Interface chemistry of an antibody Fv designed against a DUF6894 family protein

The site on this DUF6894 family protein from Devosia nitrariae posed a problem of mixed chemistry. A long loop interspersed acidic and basic side chains with aromatic and aliphatic ones, beside a strand and a helix that offered further nonpolar surface. An antibody had to accommodate both kinds of group at close range. All structures and changes in binding described here came from computational modelling of the interface, and none was measured.

The target sequence was: MPHYFFDVENGSAFRDYVGRDLASLQAAKREADEALSAAVKNDLSRDTRRDIAINVRDEASIVVLRVALSYSATPPLPQG

The starting Fv was: VH: EVQLVESGGGLIQPGGSLRLSCAASGFTISRSAMSWVRQAPGKGLEWVSVIYRSGNIYYADSVKGRFTISRDNSKNTLYLQMSSLRAEDTAVYYCARLDSGSPSYWGQGTMVTVSS VL: DIQMTQSPFTLSASVGDRVTITCRASQSSDGELNWYQQKPGKAPKLLIYAAFILQSGVPSRFSGSESGTDFTLTISSLQPEDFATYYCQQISEESTTFGQGTKVEIK

Backbone model:
Amino acid sequence: MPHYFFDVENGSAFRDYVGRDLASLQAAKREADEALSAAVKNDLSRDTRRDIAINVRDEASIVVLRVALSYSATPPLPQG
Amino acid sequence: EVQLVESGGGLIQPGGSLRLSCAASGFTISRSAMSWVRQAPGKGLEWVSVIYRSGNIYYADSVKGRFTISRDNSKNTLYLQMSSLRAEDTAVYYCARLDSGSPSYWGQGTMVTVSS
Amino acid sequence: DIQMTQSPFTLSASVGDRVTITCRASQSSDGELNWYQQKPGKAPKLLIYAAFILQSGVPSRFSGSESGTDFTLTISSLQPEDFATYYCQQISEESTTFGQGTKVEIK
Repeated sequence: MPHYFFDVENGSAFRDYVGRDLASLQAAKREADEALSAAVKNDLSRDTRRDIAINVRDEASIVVLRVALSYSATPPLPQG
Repeated sequence: EVQLVESGGGLIQPGGSLRLSCAASGFTISRSAMSWVRQAPGKGLEWVSVIYRSGNIYYADSVKGRFTISRDNSKNTLYLQMSSLRAEDTAVYYCARLDSGSPSYWGQGTMVTVSS
Repeated sequence: DIQMTQSPFTLSASVGDRVTITCRASQSSDGELNWYQQKPGKAPKLLIYAAFILQSGVPSRFSGSESGTDFTLTISSLQPEDFATYYCQQISEESTTFGQGTKVEIK
């Protein structure tokens, strides 16, 4: 069973030293998409703007998938 | 169903030795990062040791040179060999499977008491 | 090793209150920052990993944030089942450090 590592970027970088077994790259993508969704939900509740990415690495330390999302809320243009 | 069951705790005199076991079921222990975490009565959590899937092993400074983590893949079991025990080692010892972004699995712990 | 200073040590709050718990790392690290909930006589339960990502099955009233070496767990509306002790944990390759814990008591 393949083993994948999920590094998180959100301004800071968090390296996954543990990883987990997943049946395929498709399964790893599903997990990365769910993590990205959870991350965006939490980030928006803080009204924080973020570029968030999950980098999926294999056991050879090769990034085999990157899922990312850019969020920004533009301030209203006519400010006092 | 993932289960972790610790055993081997008990009362021991300072300077003594004890081996803890953690029997794993529902997964292959050699494919996981496994850790020991302890908690003294009424105190917080303290990490003790980890063995990664690669076989790389690390220890907290407080136990380095006295404790040895190991696994027996044929028995699907994690071990903690403790020696030169001190009163400060008195704690509930948890076995844990580490997963990134997945449910973290912990045993119910085994109590080690080092009487002074 | 990185030291994690957690505050407050004890917190008393009413149901519905917003609760904030802070962990400060003694230095920067690329290690994951996790938050755990522990009830008396039980093993810890993971709530948040990577500082801000909610573990599956954890209620959305829990959230996490970071600023530099400061990390925060927030419960937006405290529920009766949320009384527990909370721990932060930083995981690096060679070591892991827990904060001292914060006991949240329901008034």

Residues are numbered sequentially along each chain, without an antibody numbering scheme. Antibody residues are marked heavy or light, and all others belong to the target. Each mutant was built on and compared with the parent sequence, the best design up to that point.

The first mutant, heavy Asp99Gln with light Glu93Gly, was computed to bind better than the starting Fv. In CDR-H3, the aspartate had only grazed Val18, Gly19 and Arg20, whereas the longer glutamine lay against Arg20. In CDR-L3, the glycine gave up most of the glutamate's contact with Tyr17. Nearby, heavy Ser100 gained a hydrogen bond to the Gly19 backbone and heavy Ser102 lost one to Arg20. Neither mutation could be credited alone, and both entered the parent sequence.

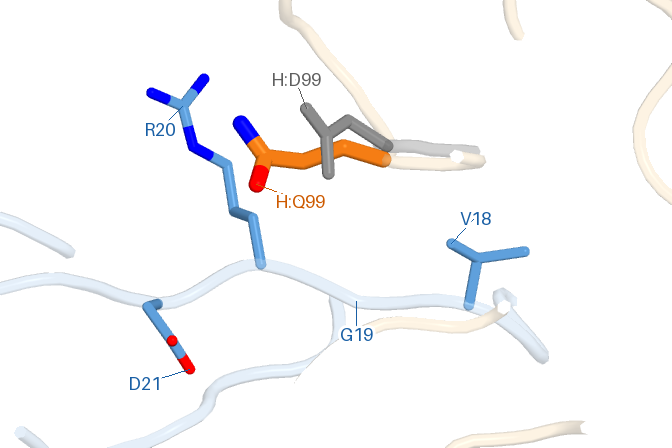
Heavy Asp99Gln beside Val18, Gly19, Arg20 and Asp21, with the old side chain in gray, the new in orange and target residues in blue. Throughout, dashed lines are the polar contacts of just the one model drawn; the description keeps to bonds found in a majority of the models.

With light Ile53Gly and Leu54Asp in place, predicted binding was far worse, and the pair was discarded. In CDR-L2, the isoleucine had rested against Val8 and Ala35, while the leucine had brushed Ala38. The mutant could not be placed reliably on the target, so its contacts were unknown. Stripping hydrophobic cover from this nonpolar patch was a plausible cause.

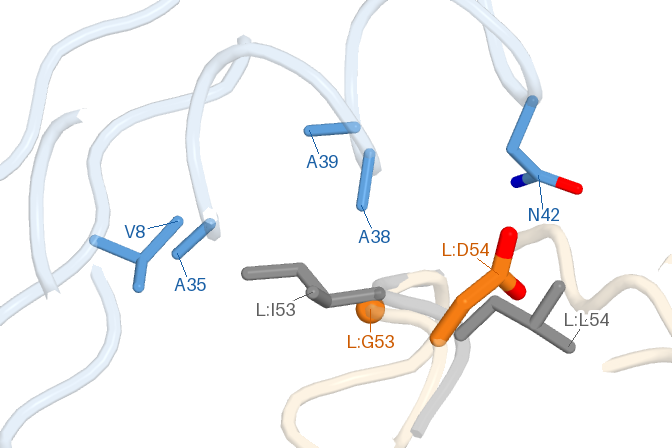
Light Ile53Gly and Leu54Asp overlaid on the parent's pose, near Val8, Ala35, Ala38, Ala39 and Asn42.

Light Phe52Gln with light Ser92Asn was expected to leave affinity intact, and the parent was retained. The CDR-L2 phenylalanine had touched Val8, Asn10 and Ala39, with a backbone hydrogen bond to Asn42. Glutamine instead formed hydrogen bonds to Asn10 and Arg50, perhaps offsetting the lost nonpolar contact. Light residue 92 remained at the fringe of Tyr17.

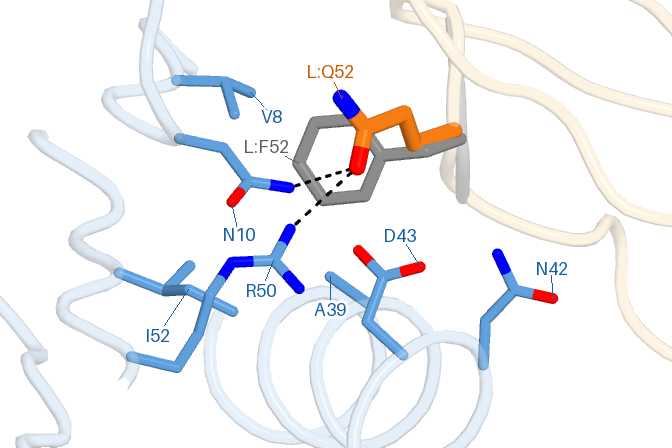
Light Phe52Gln among Val8, Asn10, Ala39, Asn42, Arg50 and Ile52.

Predicted binding strength for heavy Arg53Lys with light Ile53Pro was far lower than for the parent, and neither was kept. The CDR-H2 arginine had lain against His3 and formed salt bridges with Asp21 and Glu59. No trustworthy complex emerged for the mutant. Lysine may have bridged the acids less well, or proline may have distorted CDR-L2 and uncovered Val8 and Ala35.

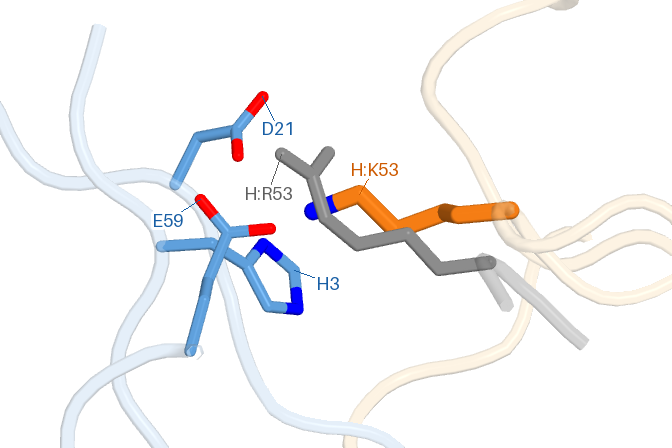
Heavy Arg53Lys overlaid on the parent's pose, near His3, Asp21 and Glu59.

Heavy Ser102Thr was computed to be unfavorable for binding and was dropped. This CDR-H3 serine had scarcely reached Arg20, whereas threonine made fuller contact. That change did not explain the loss.

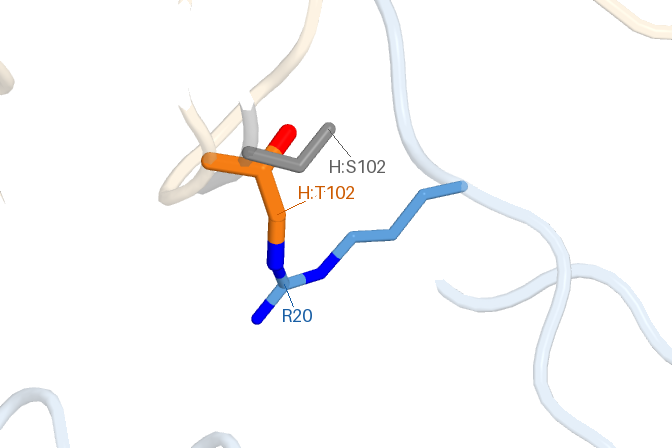
Heavy Ser102Thr beside Arg20.

With heavy Leu98Tyr and Gly101Leu in CDR-H3, the Fv was predicted to bind better, and this mutant became the parent. Tyrosine preserved the leucine's contact with Val18. Glycine had offered only a backbone hydrogen bond to Arg20, and the new leucine kept this while reaching Phe6, Glu31 and Ala35. Heavy Ala33 also met Val18, and light Ile53 met Ala39. Filling the space between strand and helix was a likely benefit, although the mutations were not separated.

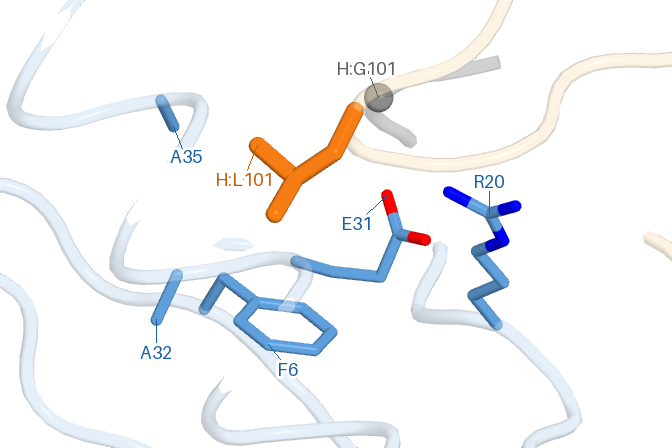
Heavy Gly101Leu among Phe6, Arg20, Glu31, Ala32 and Ala35.

Heavy Leu101Phe was expected to leave affinity unchanged and was not adopted. The ring retained Phe6, Ala35 and the backbone bond to Arg20, exchanging Glu31 for Val8 and Ile54. Light Glu32 lost contact with Phe14, as did light Ile53 with Ala39, so gains and losses may have cancelled.

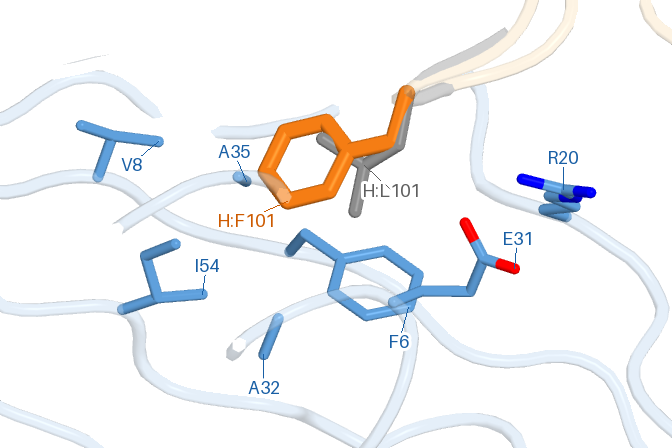
Heavy Leu101Phe among Phe6, Val8, Arg20, Glu31, Ala35 and Ile54.

Modelled binding strength for heavy Tyr98Arg seemed level with the parent, and tyrosine stayed. Arginine also lay against Val18, presumably through its aliphatic stem, suggesting that this contact did not require a ring.

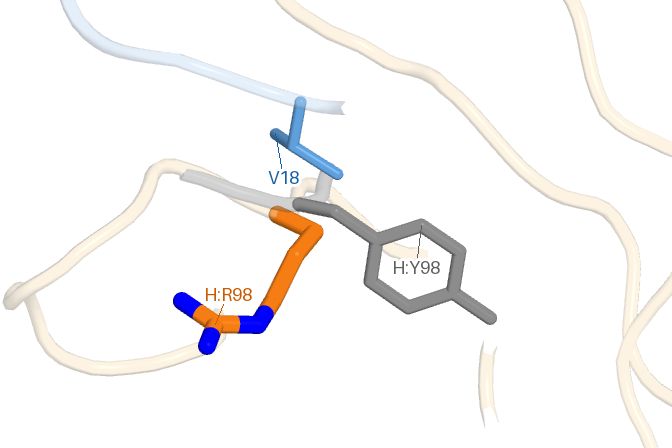
Heavy Tyr98Arg beside Val18.

Heavy Tyr98Phe with light Asp30Trp was computed to weaken binding and was set aside. Phenylalanine made only marginal contact with Val18. In CDR-L1, the aspartate had touched Arg15 and Tyr17 and hydrogen-bonded to the latter. Tryptophan kept the backbone bond to Arg15 but otherwise met only Ala13. Either change could have loosened the hold on the target loop.

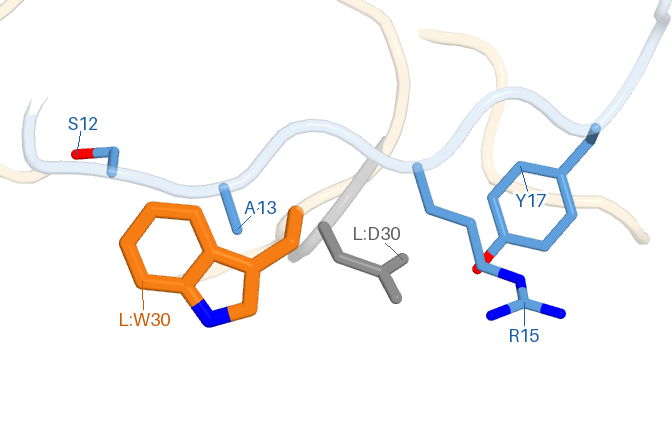
Light Asp30Trp near Ser12, Ala13, Arg15 and Tyr17.

With light Glu32Tyr in place, the model predicted tighter binding, and the mutation joined the parent sequence. This CDR-L1 glutamate had touched Phe14 but sat close to the like charge of Asp16. Tyrosine spread across Val8, Phe14, Arg15 and Asp16 and hydrogen-bonded to the Phe6 backbone, while light Glu66 gained a hydrogen bond to Asn10. The single mutation probably both relieved repulsion and buried more surface.

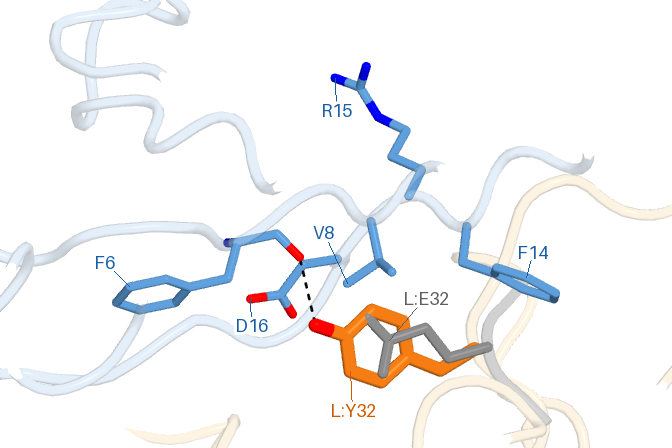
Light Glu32Tyr among Phe6, Val8, Phe14, Arg15 and Asp16.

Heavy Leu101Phe, repeated on this new parent, was again expected to leave affinity intact, and leucine remained. The ring kept the leucine's contacts and added Ile54, but light Glu66 lost its bond to Asn10. Extra bulk appeared to be tolerated without benefit.

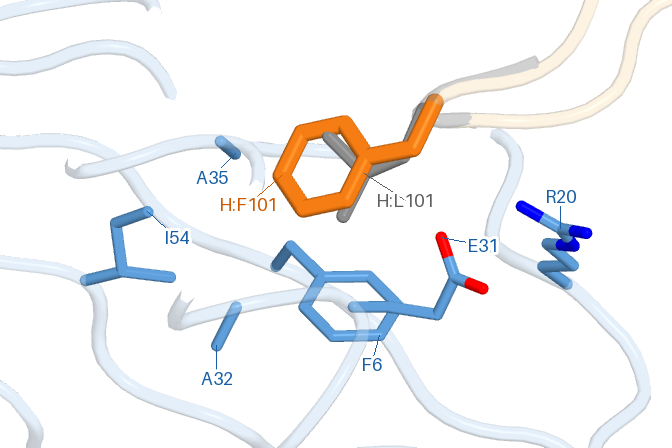
Heavy Leu101Phe among Phe6, Arg20, Glu31, Ala32, Ala35 and Ile54.

Predicted binding strength for heavy Ser100His with light Gly31Trp fell far below that of the parent, which was retained. The serine had hydrogen-bonded to Asp16 and engaged the Gly19 backbone through both its side chain and main chain. Histidine kept the Asp16 bond and touched Val18 but abandoned Gly19. Tryptophan reached Tyr17, where glycine had only skirted the loop, while light Asp30 lost its close fit against that ring. One or both bulky residues probably disrupted a snug arrangement.

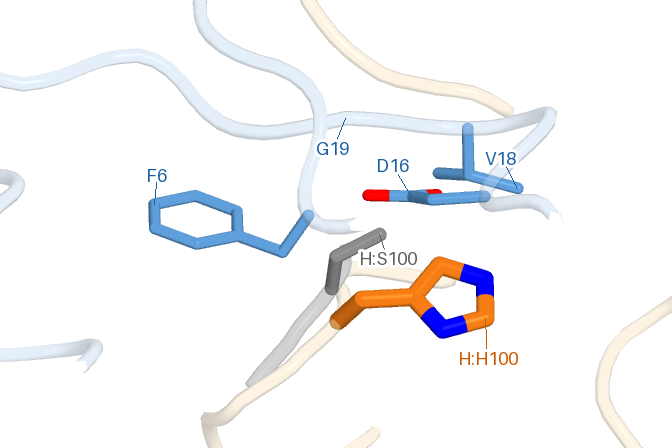
Heavy Ser100His near Phe6, Asp16, Val18 and Gly19.

Light Phe52Val with light Gly93Asp was computed to be neutral for binding and was not carried forward. Valine retained Asn10 and gained a backbone bond to Asn42, but lost the ring's contacts with Val8, Phe14, Ala39 and Ile52. Aspartate restored contact with Tyr17. Either these changes compensated, or the ring contributed less than its footprint implied.

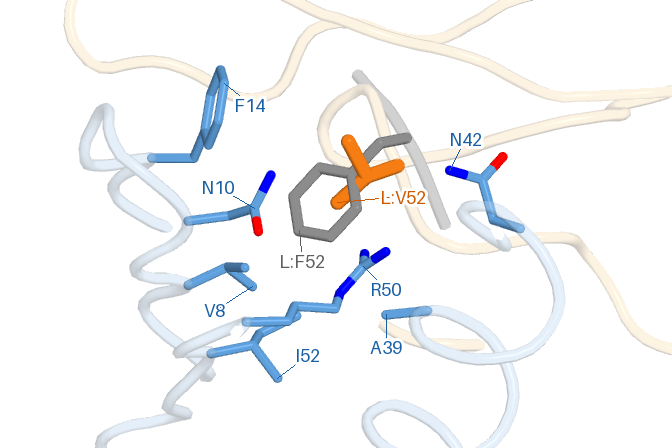
Light Phe52Val near Val8, Asn10, Phe14, Ala39, Asn42 and Ile52.

With light Ser92Asp in CDR-L3, predicted binding was about the same, and the parent stood. Both side chains merely brushed Tyr17, consistent with a peripheral position.

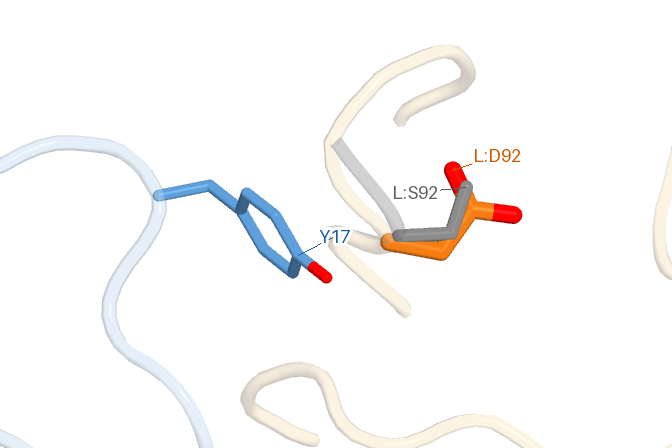
Light Ser92Asp beside Tyr17.

Heavy Arg31Pro with light Tyr32Phe was expected to preserve affinity and was not adopted. In CDR-H1, proline still touched Asp21 but lost the arginine's salt bridge to it and hydrogen bond to the Met1 backbone. Phenylalanine kept the tyrosine's ring contacts without the bond to Phe6, suggesting that the ring mattered more than the hydroxyl.

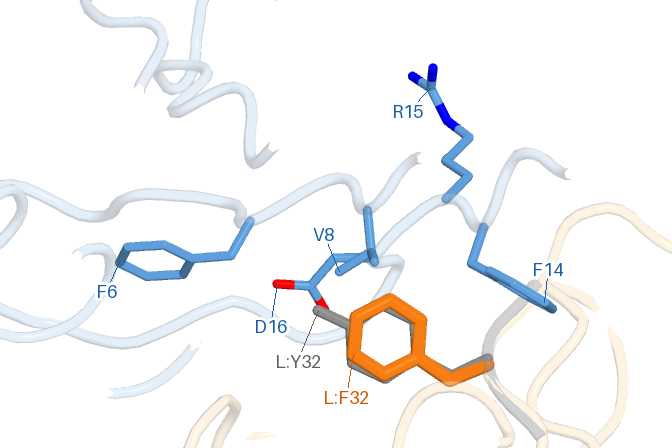
Light Tyr32Phe among Phe6, Val8, Phe14, Arg15 and Asp16.

Modelled binding strength for heavy Gln99Glu seemed level with the parent, and glutamine stayed. Glutamate kept the contact with Arg20 and added a salt bridge, whose benefit may have been offset by the cost of desolvating the charges.

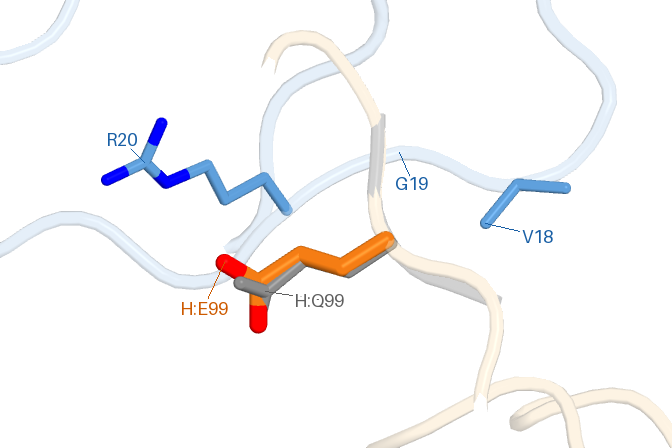
Heavy Gln99Glu beside Val18, Gly19 and Arg20.

The best design overall carried heavy Leu98Tyr, Asp99Gln and Gly101Leu with light Glu32Tyr and Glu93Gly. Its interface was modelled with confidence, and it was predicted to bind far better than the starting Fv.

Its sequence was: VH: EVQLVESGGGLIQPGGSLRLSCAASGFTISRSAMSWVRQAPGKGLEWVSVIYRSGNIYYADSVKGRFTISRDNSKNTLYLQMSSLRAEDTAVYYCARYQSLSPSYWGQGTMVTVSS VL: DIQMTQSPFTLSASVGDRVTITCRASQSSDGYLNWYQQKPGKAPKLLIYAAFILQSGVPSRFSGSESGTDFTLTISSLQPEDFATYYCQQISGESTTFGQGTKVEIK

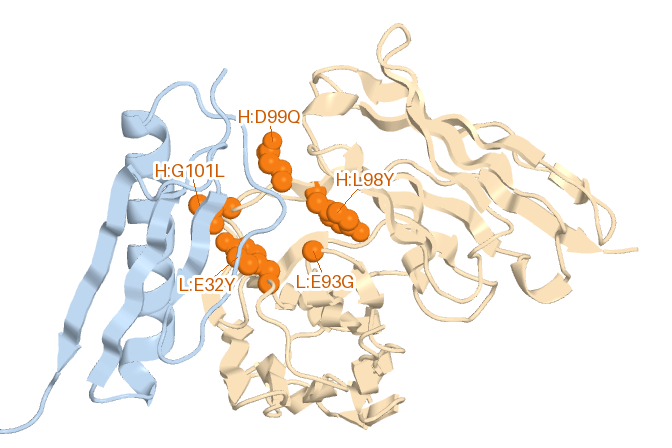
The final complex, with the target in pale blue, the Fv in pale orange and side chains differing from the start as orange spheres.

Taken together, the predictions favored nonpolar cover for the target's strand and helix, combined with close hydrogen bonding along its loop. The clearest preference was for an uncharged aromatic ring at light 32, against Val8, Phe14 and Asp16. Evidence from paired mutations also favored leucine or phenylalanine at heavy 101 near Phe6 and Ala35, and isoleucine at light 53 over Val8 and Ala35. With the same caveat, it supported keeping heavy Ser100 against Gly19, light Asp30 against Arg15 and Tyr17, and heavy Arg53 near Glu59. Heavy 98 accepted tyrosine or arginine, and heavy 99 glutamine or glutamate, while light 52 and 92 were permissive. The models argued against an acid at light 32, threonine at heavy 102, and added bulk at heavy 100 and light 31 together. Additional contacts or salt bridges did not in themselves ensure stronger predicted binding.